# Substitutions in a minibinder against signal peptidase I

The target is signal peptidase I from Katanobacteria, possibly a single domain of it.

Target sequence: MSQIETGNLNKKTLENPETRGWVLGNFIDLSLPFHSKDVEIKWGRHKKGETKDSAYVDVPTKALAILIYGKLSIKFPEQDQDIVLEKEGDYIYNEGRLHHILNVFEDSLLITIRWPSLKA

Starting binder: QKLTEKQKADMKEILAILAKHYVKASVDVNLAERTATIYYAPGLPALEVKDEPEDVLAVLLEKARAAQ

The predicted pose of the binder on its target:
Amino acid sequence: MSQIETGNLNKKTLENPETRGWVLGNFIDLSLPFHSKDVEIKWGRHKKGETKDSAYVDVPTKALAILIYGKLSIKFPEQDQDIVLEKEGDYIYNEGRLHHILNVFEDSLLITIRWPSLKA
Amino acid sequence: QKLTEKQKADMKEILAILAKHYVKASVDVNLAERTATIYYAPGLPALEVKDEPEDVLAVLLEKARAAQ
Repeated sequence: MSQIETGNLNKKTLENPETRGWVLGNFIDLSLPFHSKDVEIKWGRHKKGETKDSAYVDVPTKALAILIYGKLSIKFPEQDQDIVLEKEGDYIYNEGRLHHILNVFEDSLLITIRWPSLKA
Repeated sequence: QKLTEKQKADMKEILAILAKHYVKASVDVNLAERTATIYYAPGLPALEVKDEPEDVLAVLLEKARAAQ
């Protein structure tokens, strides 16, 4: 096994669309370098014009979403908050897996980190 | 996009069904693309419905109930 792995997450996520951008976490085979019980990571590429509601089985996890480039909004209707991410490094931290509404104003890259990484 | 109260209720019922066995499950709804999708867990096959925007969640709920 190599101590160093390199690659490209755009390519990795395009080749494995069933993972929906989730590249690291407890859902990865234990023998693979991107397995972790401590954290899970999503490489979230969003196209301009995308809009969707996402809702979740509520579990006690923490999440940090970080805008790398682009512009989008996330509305949390149950919390009555509407947040625009528009500069590199803009972020949202939340606890629980909250219902939210995504609206994508420009092609964007949003990295989402959740901890711990619960087994499905 | 804006979900009606019925659509929000349907989504909540789907999640309540899923909570019994799938602690990481989620539901996505995209009315412009006419889809509603259950994701059971990363790497598992999703269940996607494509139908009229007003129907996608009701149809998805029907499928979730049938699989119980």

All structures and outcomes here come from model predictions, and none has been measured in an experiment.

## Glutamine in place of Leu15

As for glutamine in place of Leu15, the binder ends up with weaker predicted binding. In the binder's first helix, leucine rests against target Ala55 and Tyr56. Glutamine still touches Tyr56 and hydrogen-bonds to its backbone but leaves Ala55, suggesting that the polar bond cannot repay the lost nonpolar contact. The starting design remains the baseline.

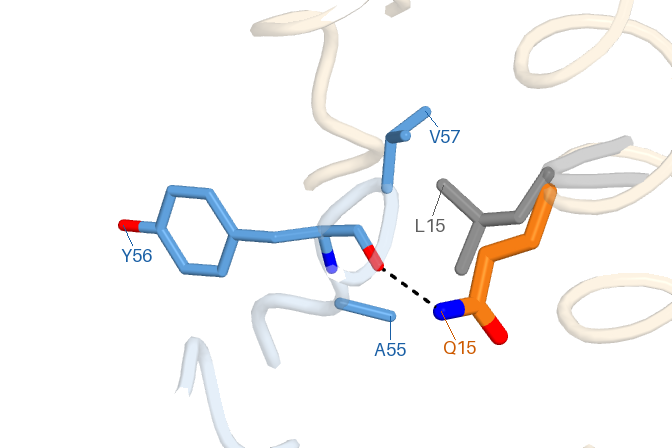
Glutamine in place of Leu15 near target Ala55, Tyr56 and Val57, with the old side chain gray, the new one orange and target residues blue. Each close-up shows one of several predicted models, with close polar atoms joined by dashes; the description keeps to bonds found in a majority of the models.

## Lysine in place of Leu15

Relative to the baseline, lysine in place of Leu15 is predicted to strongly disfavor complex formation. Lysine also gives up target Ala55 and bonds to the Tyr56 backbone, while lying against Tyr56 and Val57. Placing a charge on this largely nonpolar patch probably adds to the cost. Leu15 stays.

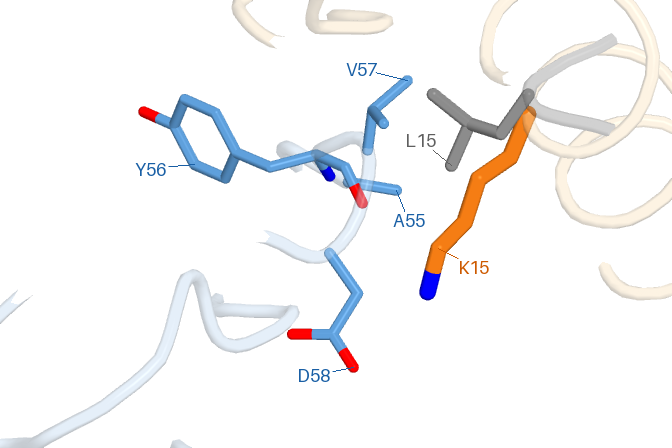
Lysine in place of Leu15, beside target Ala55 through Asp58.

## Serine in place of Ala46

Flag on serine in place of Ala46: possible no-op for predicted affinity. This position in the binder's third strand makes no lasting target contact with either side chain, so the added hydroxyl presumably has nothing to engage. The baseline keeps alanine.

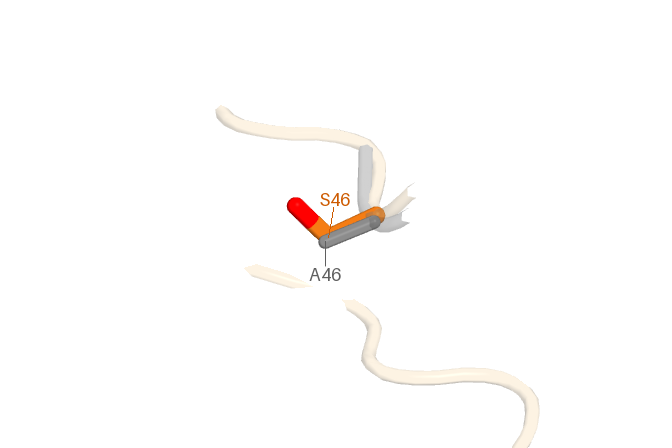
Serine in place of Ala46, with no target residue near enough to draw.

## Tyrosine in place of Leu3

Honestly, the mutant with tyrosine in place of Leu3 looks like a wash in the model. Leucine, in the binder's opening loop, leans on target Asp53. Tyrosine preserves that contact and adds a hydrogen bond. Losses elsewhere, including the salt bridge from binder Asp28 to target Lys52, may cancel the benefit. The substitution is not kept.

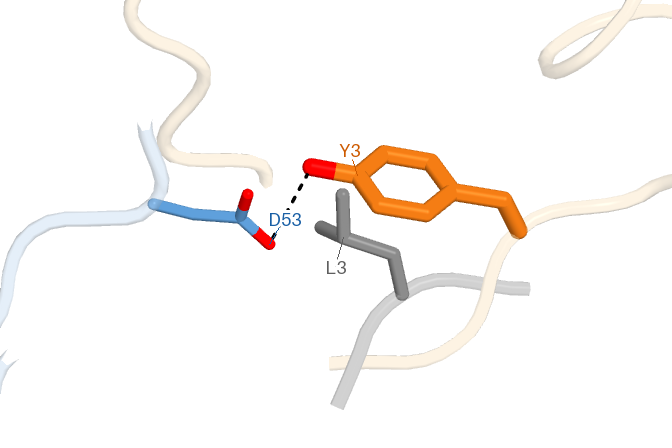
Tyrosine in place of Leu3, next to target Asp53.

## Methionine in place of Ala25

The way I see it, methionine in place of Ala25 is a large loss for predicted binding. This binder loop residue keeps its backbone hydrogen bond with target Val57 and gains packing there. However, binder Lys24 loses its backbone hydrogen bond to target Arg97, and their positive charges now sit close together. The longer side chain may displace the loop. Ala25 stays.

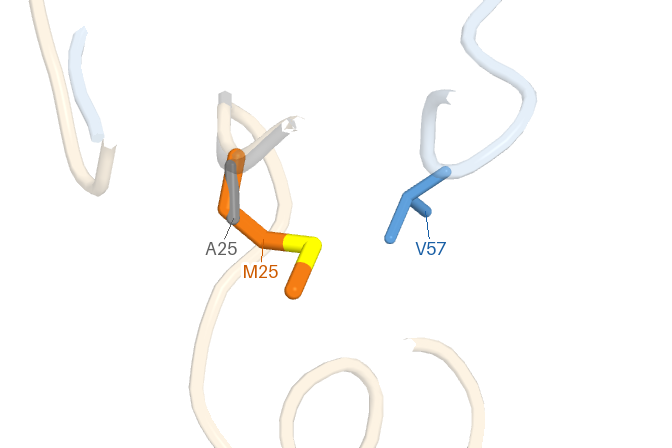
Methionine in place of Ala25, beside target Val57.

## Lysine in place of Val29 and serine in place of Asn30

Checked lysine in place of Val29 with serine in place of Asn30 in silico; looks like a major binder downgrade. In the binder's first strand, Val29 pairs backbone to backbone with target Asp53, while Asn30 only grazes target Thr51 and Lys52. The mutant cannot be placed reliably on the target. Losing a strand-favoring valine could weaken the pairing, but the two effects cannot be separated. Both substitutions are dropped.

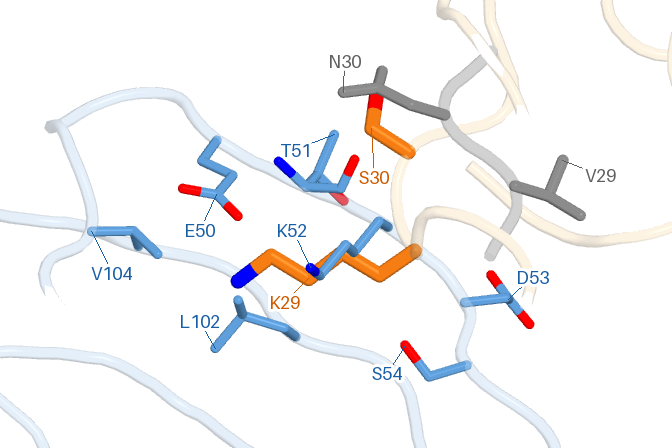
Lysine in place of Val29 and serine in place of Asn30, overlaid on the earlier pose near target Glu50 through Ser54.

## Asparagine in place of Val27

As for asparagine in place of Val27, the binder ends up binding far worse in the prediction. Valine, also in the first strand, forms a backbone hydrogen bond with target Ala55. The mutant's pose is too uncertain to read contacts from. Asparagine is polar and less suited to strands, which may undermine the pairing. Val27 stays.

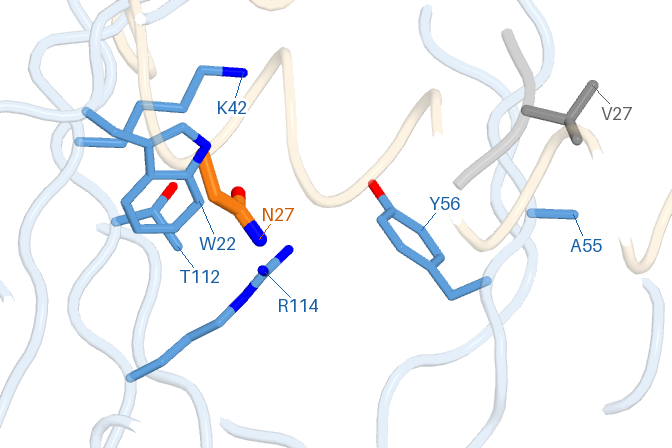
Asparagine in place of Val27, overlaid on the earlier pose near target Trp22, Ala55, Tyr56 and Arg114.

## Histidine in place of Leu3

Relative to the baseline, histidine in place of Leu3 seems to disfavor the modelled complex. Histidine hydrogen-bonds to target Asp53 but lacks leucine's packing, and binder Gln1 loses its own bond to Asp53. Since tyrosine retains the packing and is tolerated, close contact may matter more here than a hydrogen bond. The baseline is unchanged.

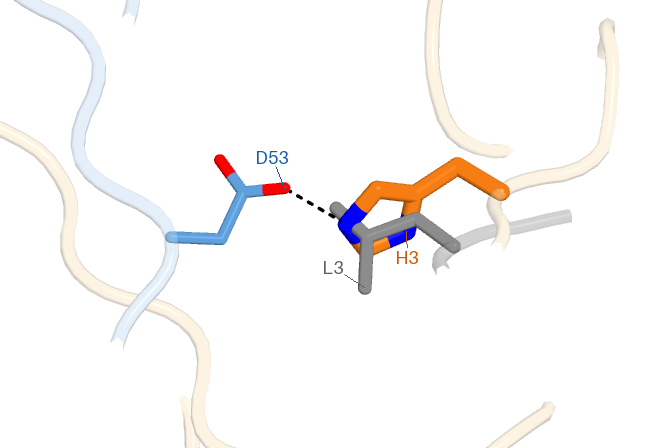
Histidine in place of Leu3, next to target Asp53.

## Glutamate in place of Lys8 and glutamine in place of Lys24

Flag on glutamate in place of Lys8 with glutamine in place of Lys24: possible gain in predicted affinity. In the binder's first helix, Lys8 has no stable target partner, whereas Glu8 sits near the like charge of target Asp53. In the loop, Gln24 gives up lysine's salt bridge to target Glu40 and its packing against target Lys119 and Ala120. It keeps its contacts with target Leu118 and bonds to target Arg97 through its side chain instead of its backbone.

A neutral amide may suit the neighborhood of Arg97 better, but neither substitution is tested alone. Both enter the new baseline.

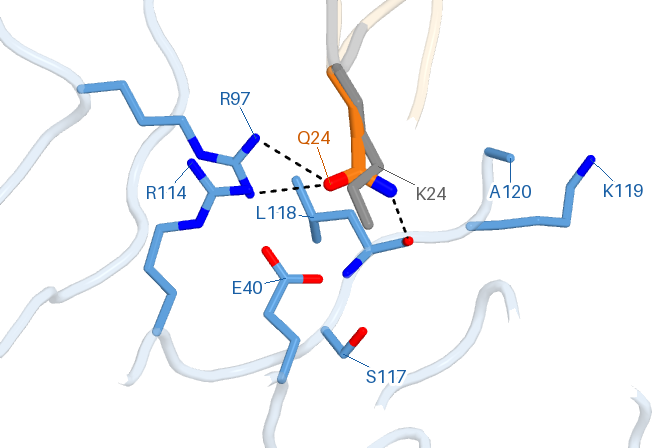
Glutamine in place of Lys24, among target Glu40, Arg97, Arg114 and Leu118.

## Phenylalanine in place of Leu15

Honestly, the mutant with phenylalanine in place of Leu15 looks like a big step backward in the model. The ring covers target Ala55 and Tyr56, as leucine does, and reaches Val57. Yet binder Ala19 loses target Val57, and binder Gln24 loses its bond to target Arg97. The ring may be too bulky for the helix to seat properly. Leucine is retained.

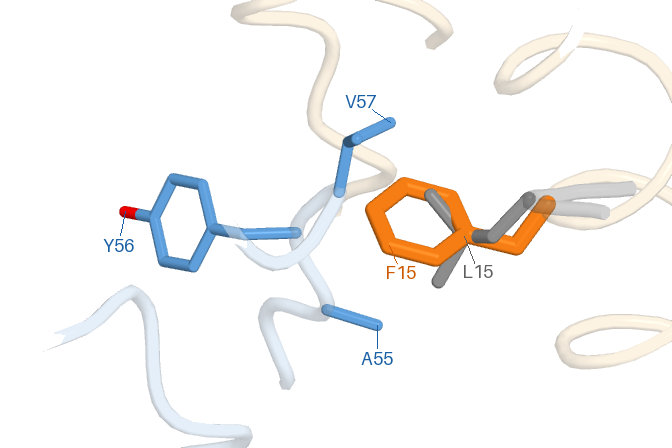
Phenylalanine in place of Leu15, near target Ala55, Tyr56 and Val57.

## Glutamine in place of Met11 and aspartate in place of Ala25

The way I see it, glutamine in place of Met11 with aspartate in place of Ala25 is a loss for computed binding. In the first helix, Met11 touches target Ala55 and His99; glutamine keeps Ala55, loses His99 and hydrogen-bonds to target Asp53. Asp25 forfeits alanine's backbone bond with target Val57. That broken pairing is a plausible cause, though either substitution could contribute. Neither is carried forward.

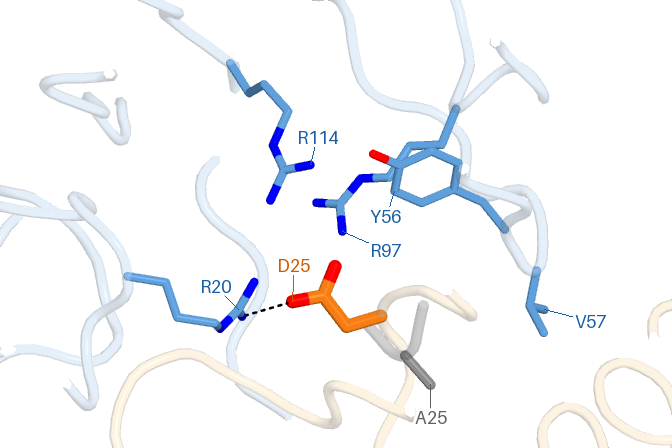
Aspartate in place of Ala25, near target Tyr56, Val57 and Arg97.

## Phenylalanine in place of Leu18

Checked phenylalanine in place of Leu18 in silico; looks like a binder upgrade. Leucine, in the first helix, only brushes target Val57, and phenylalanine has no persistent target contact, so direct contacts do not explain the gain. The effect may be indirect: binder Gln1, Leu44 and Pro45 now meet target Thr51, Phe27 and Glu18, respectively, although binder Ala19 leaves Val57. Phe18 joins the baseline.

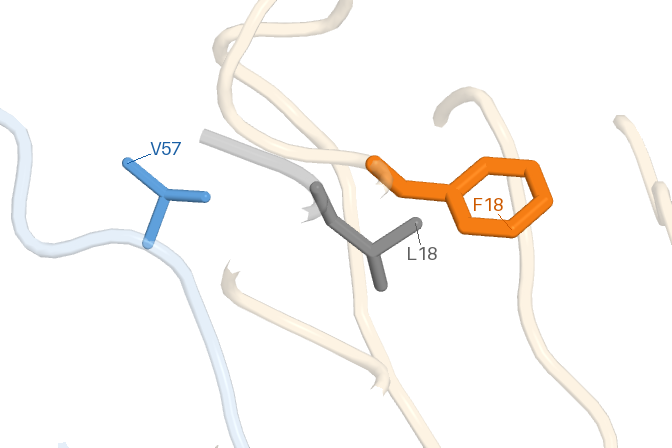
Phenylalanine in place of Leu18, with target Val57.

## Alanine in place of Gly43

As for alanine in place of Gly43, the binder ends up with better predicted binding. Glycine in this binder loop only skims target Glu18, Thr19 and Trp22. Alanine settles against target Thr19 and Phe27, and binder Ala19 and Tyr40 pick up target Val57 and Ala120, respectively. The methyl group plausibly fills a small gap and steadies the loop. Ala43 is carried forward.

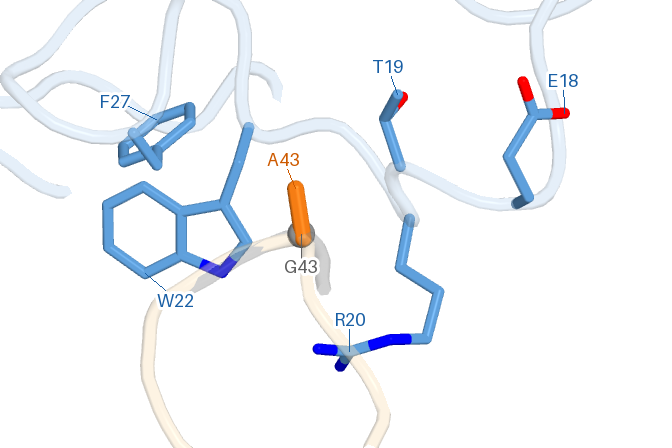
Alanine in place of Gly43, near target Thr19, Trp22 and Phe27.

## Tyrosine in place of Pro42

Relative to the baseline, tyrosine in place of Pro42 is expected to sharply disfavor complex formation. Proline, in the same loop, lies against target Trp22 and Phe27. Tyrosine keeps both and adds hydrogen bonds to target Arg20, Glu40 and Leu118, but binder Ala43 loses Phe27, and the contacts just gained by Ala19 and Tyr40 disappear. Proline's compact, rigid ring may be what positions the loop. Pro42 stays.

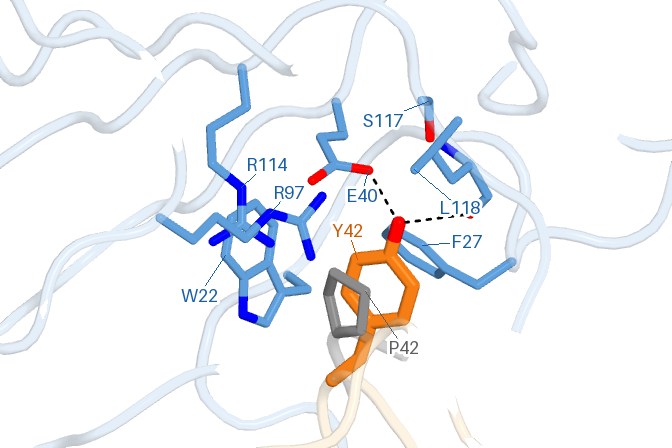
Tyrosine in place of Pro42, among target Trp22, Phe27, Glu40 and Leu118.

## Asparagine in place of Ser26

Flag on asparagine in place of Ser26: possible no-op for computed affinity. Either residue in the binder's first strand rests on target Tyr56, and other contacts hold, suggesting room for either small polar side chain. The baseline keeps serine.

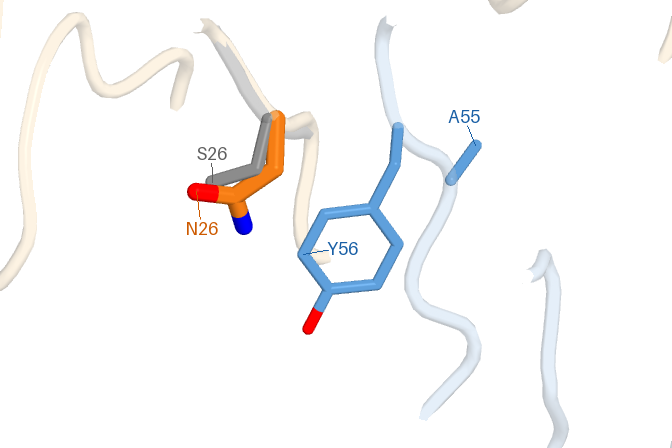
Asparagine in place of Ser26, beside target Ala55 and Tyr56.

## Phenylalanine in place of Ala41

Honestly, the mutant with phenylalanine in place of Ala41 looks like a large step backward for predicted binding. Alanine, in the binder's second strand, touches target Ala120. Phenylalanine also reaches target Phe27 and Lys119, while binder Leu44 loses Phe27. The ring may crowd a surface that already fits, and it is not adopted.

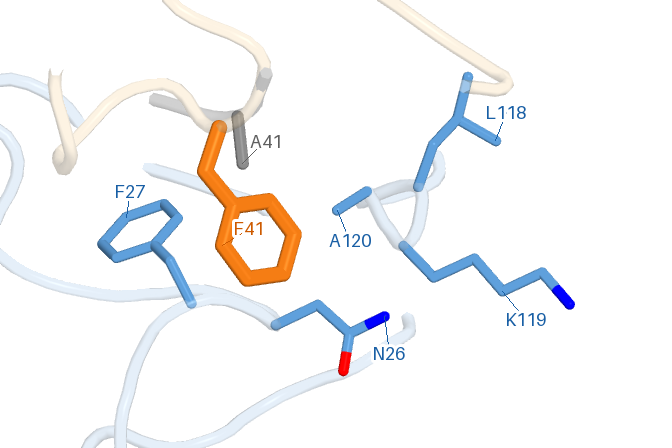
Phenylalanine in place of Ala41, near target Phe27, Lys119 and Ala120.

## Lysine in place of Ala43

The way I see it, lysine in place of Ala43 is a heavy loss for modelled binding. Lysine still touches target Thr19 and Phe27, but binder Leu44 slips off Phe27. That modest change hardly explains so large a drop; a long, charged chain may be costly where a methyl group fits. Ala43 stays.

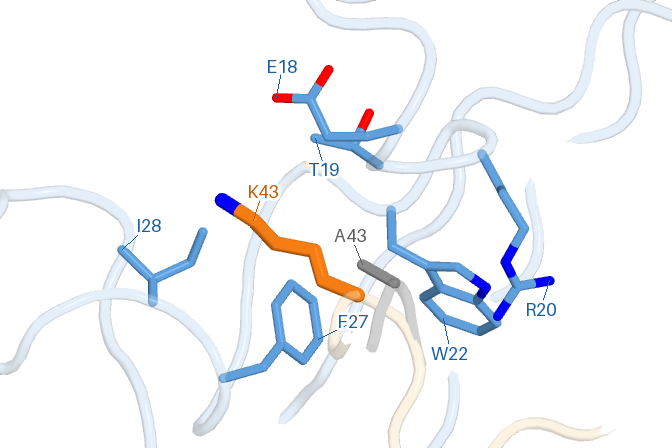
Lysine in place of Ala43, near target Thr19, Arg20 and Phe27.

## The resulting design

The best design carries glutamate in place of Lys8, phenylalanine in place of Leu18, glutamine in place of Lys24 and alanine in place of Gly43. It is predicted to bind far better than the start, with a confidently modelled interface.

Final binder: QKLTEKQEADMKEILAIFAKHYVQASVDVNLAERTATIYYAPALPALEVKDEPEDVLAVLLEKARAAQ

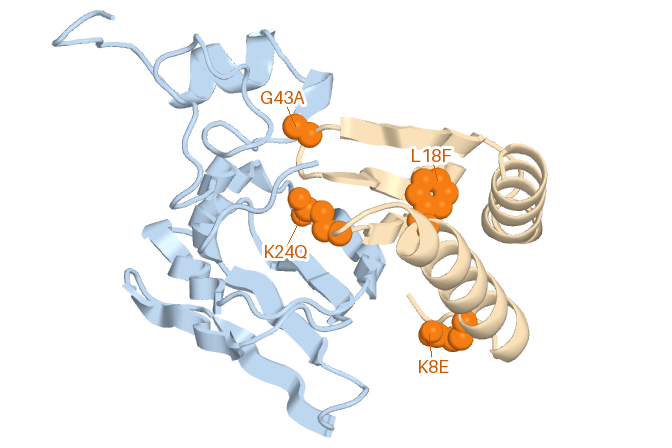
The whole final complex, with the target pale blue, the binder pale orange and side chains that differ from the start as orange spheres.

## What this target wants from a binder

The predictions favor backbone pairing of binder Ala25, Val27 and Val29 with target Val57, Ala55 and Asp53, respectively, apparently best served by a small residue at 25 and strand-forming valines. Alongside, binder position 15 favors a medium-sized aliphatic side chain against target Ala55 through Val57: leucine beats glutamine, lysine and phenylalanine.

Around target Thr19, Trp22, Phe27 and Ala120, the predictions favor the binder's compact, nonpolar Ala41, Pro42 and Ala43. Binder position 3 accepts leucine or tyrosine against target Asp53, and Phe18 seems to help indirectly. Neutral Gln24 near target Arg97 is supported only together with Glu8.

The models argue against bulk at binder positions 25, 41 and 42, lysine at 15 or 43, and polar replacements for the paired valines. Extra contacts alone are a poor guide, since several larger side chains touch more of the target while their neighbors lose hold and predicted binding falls.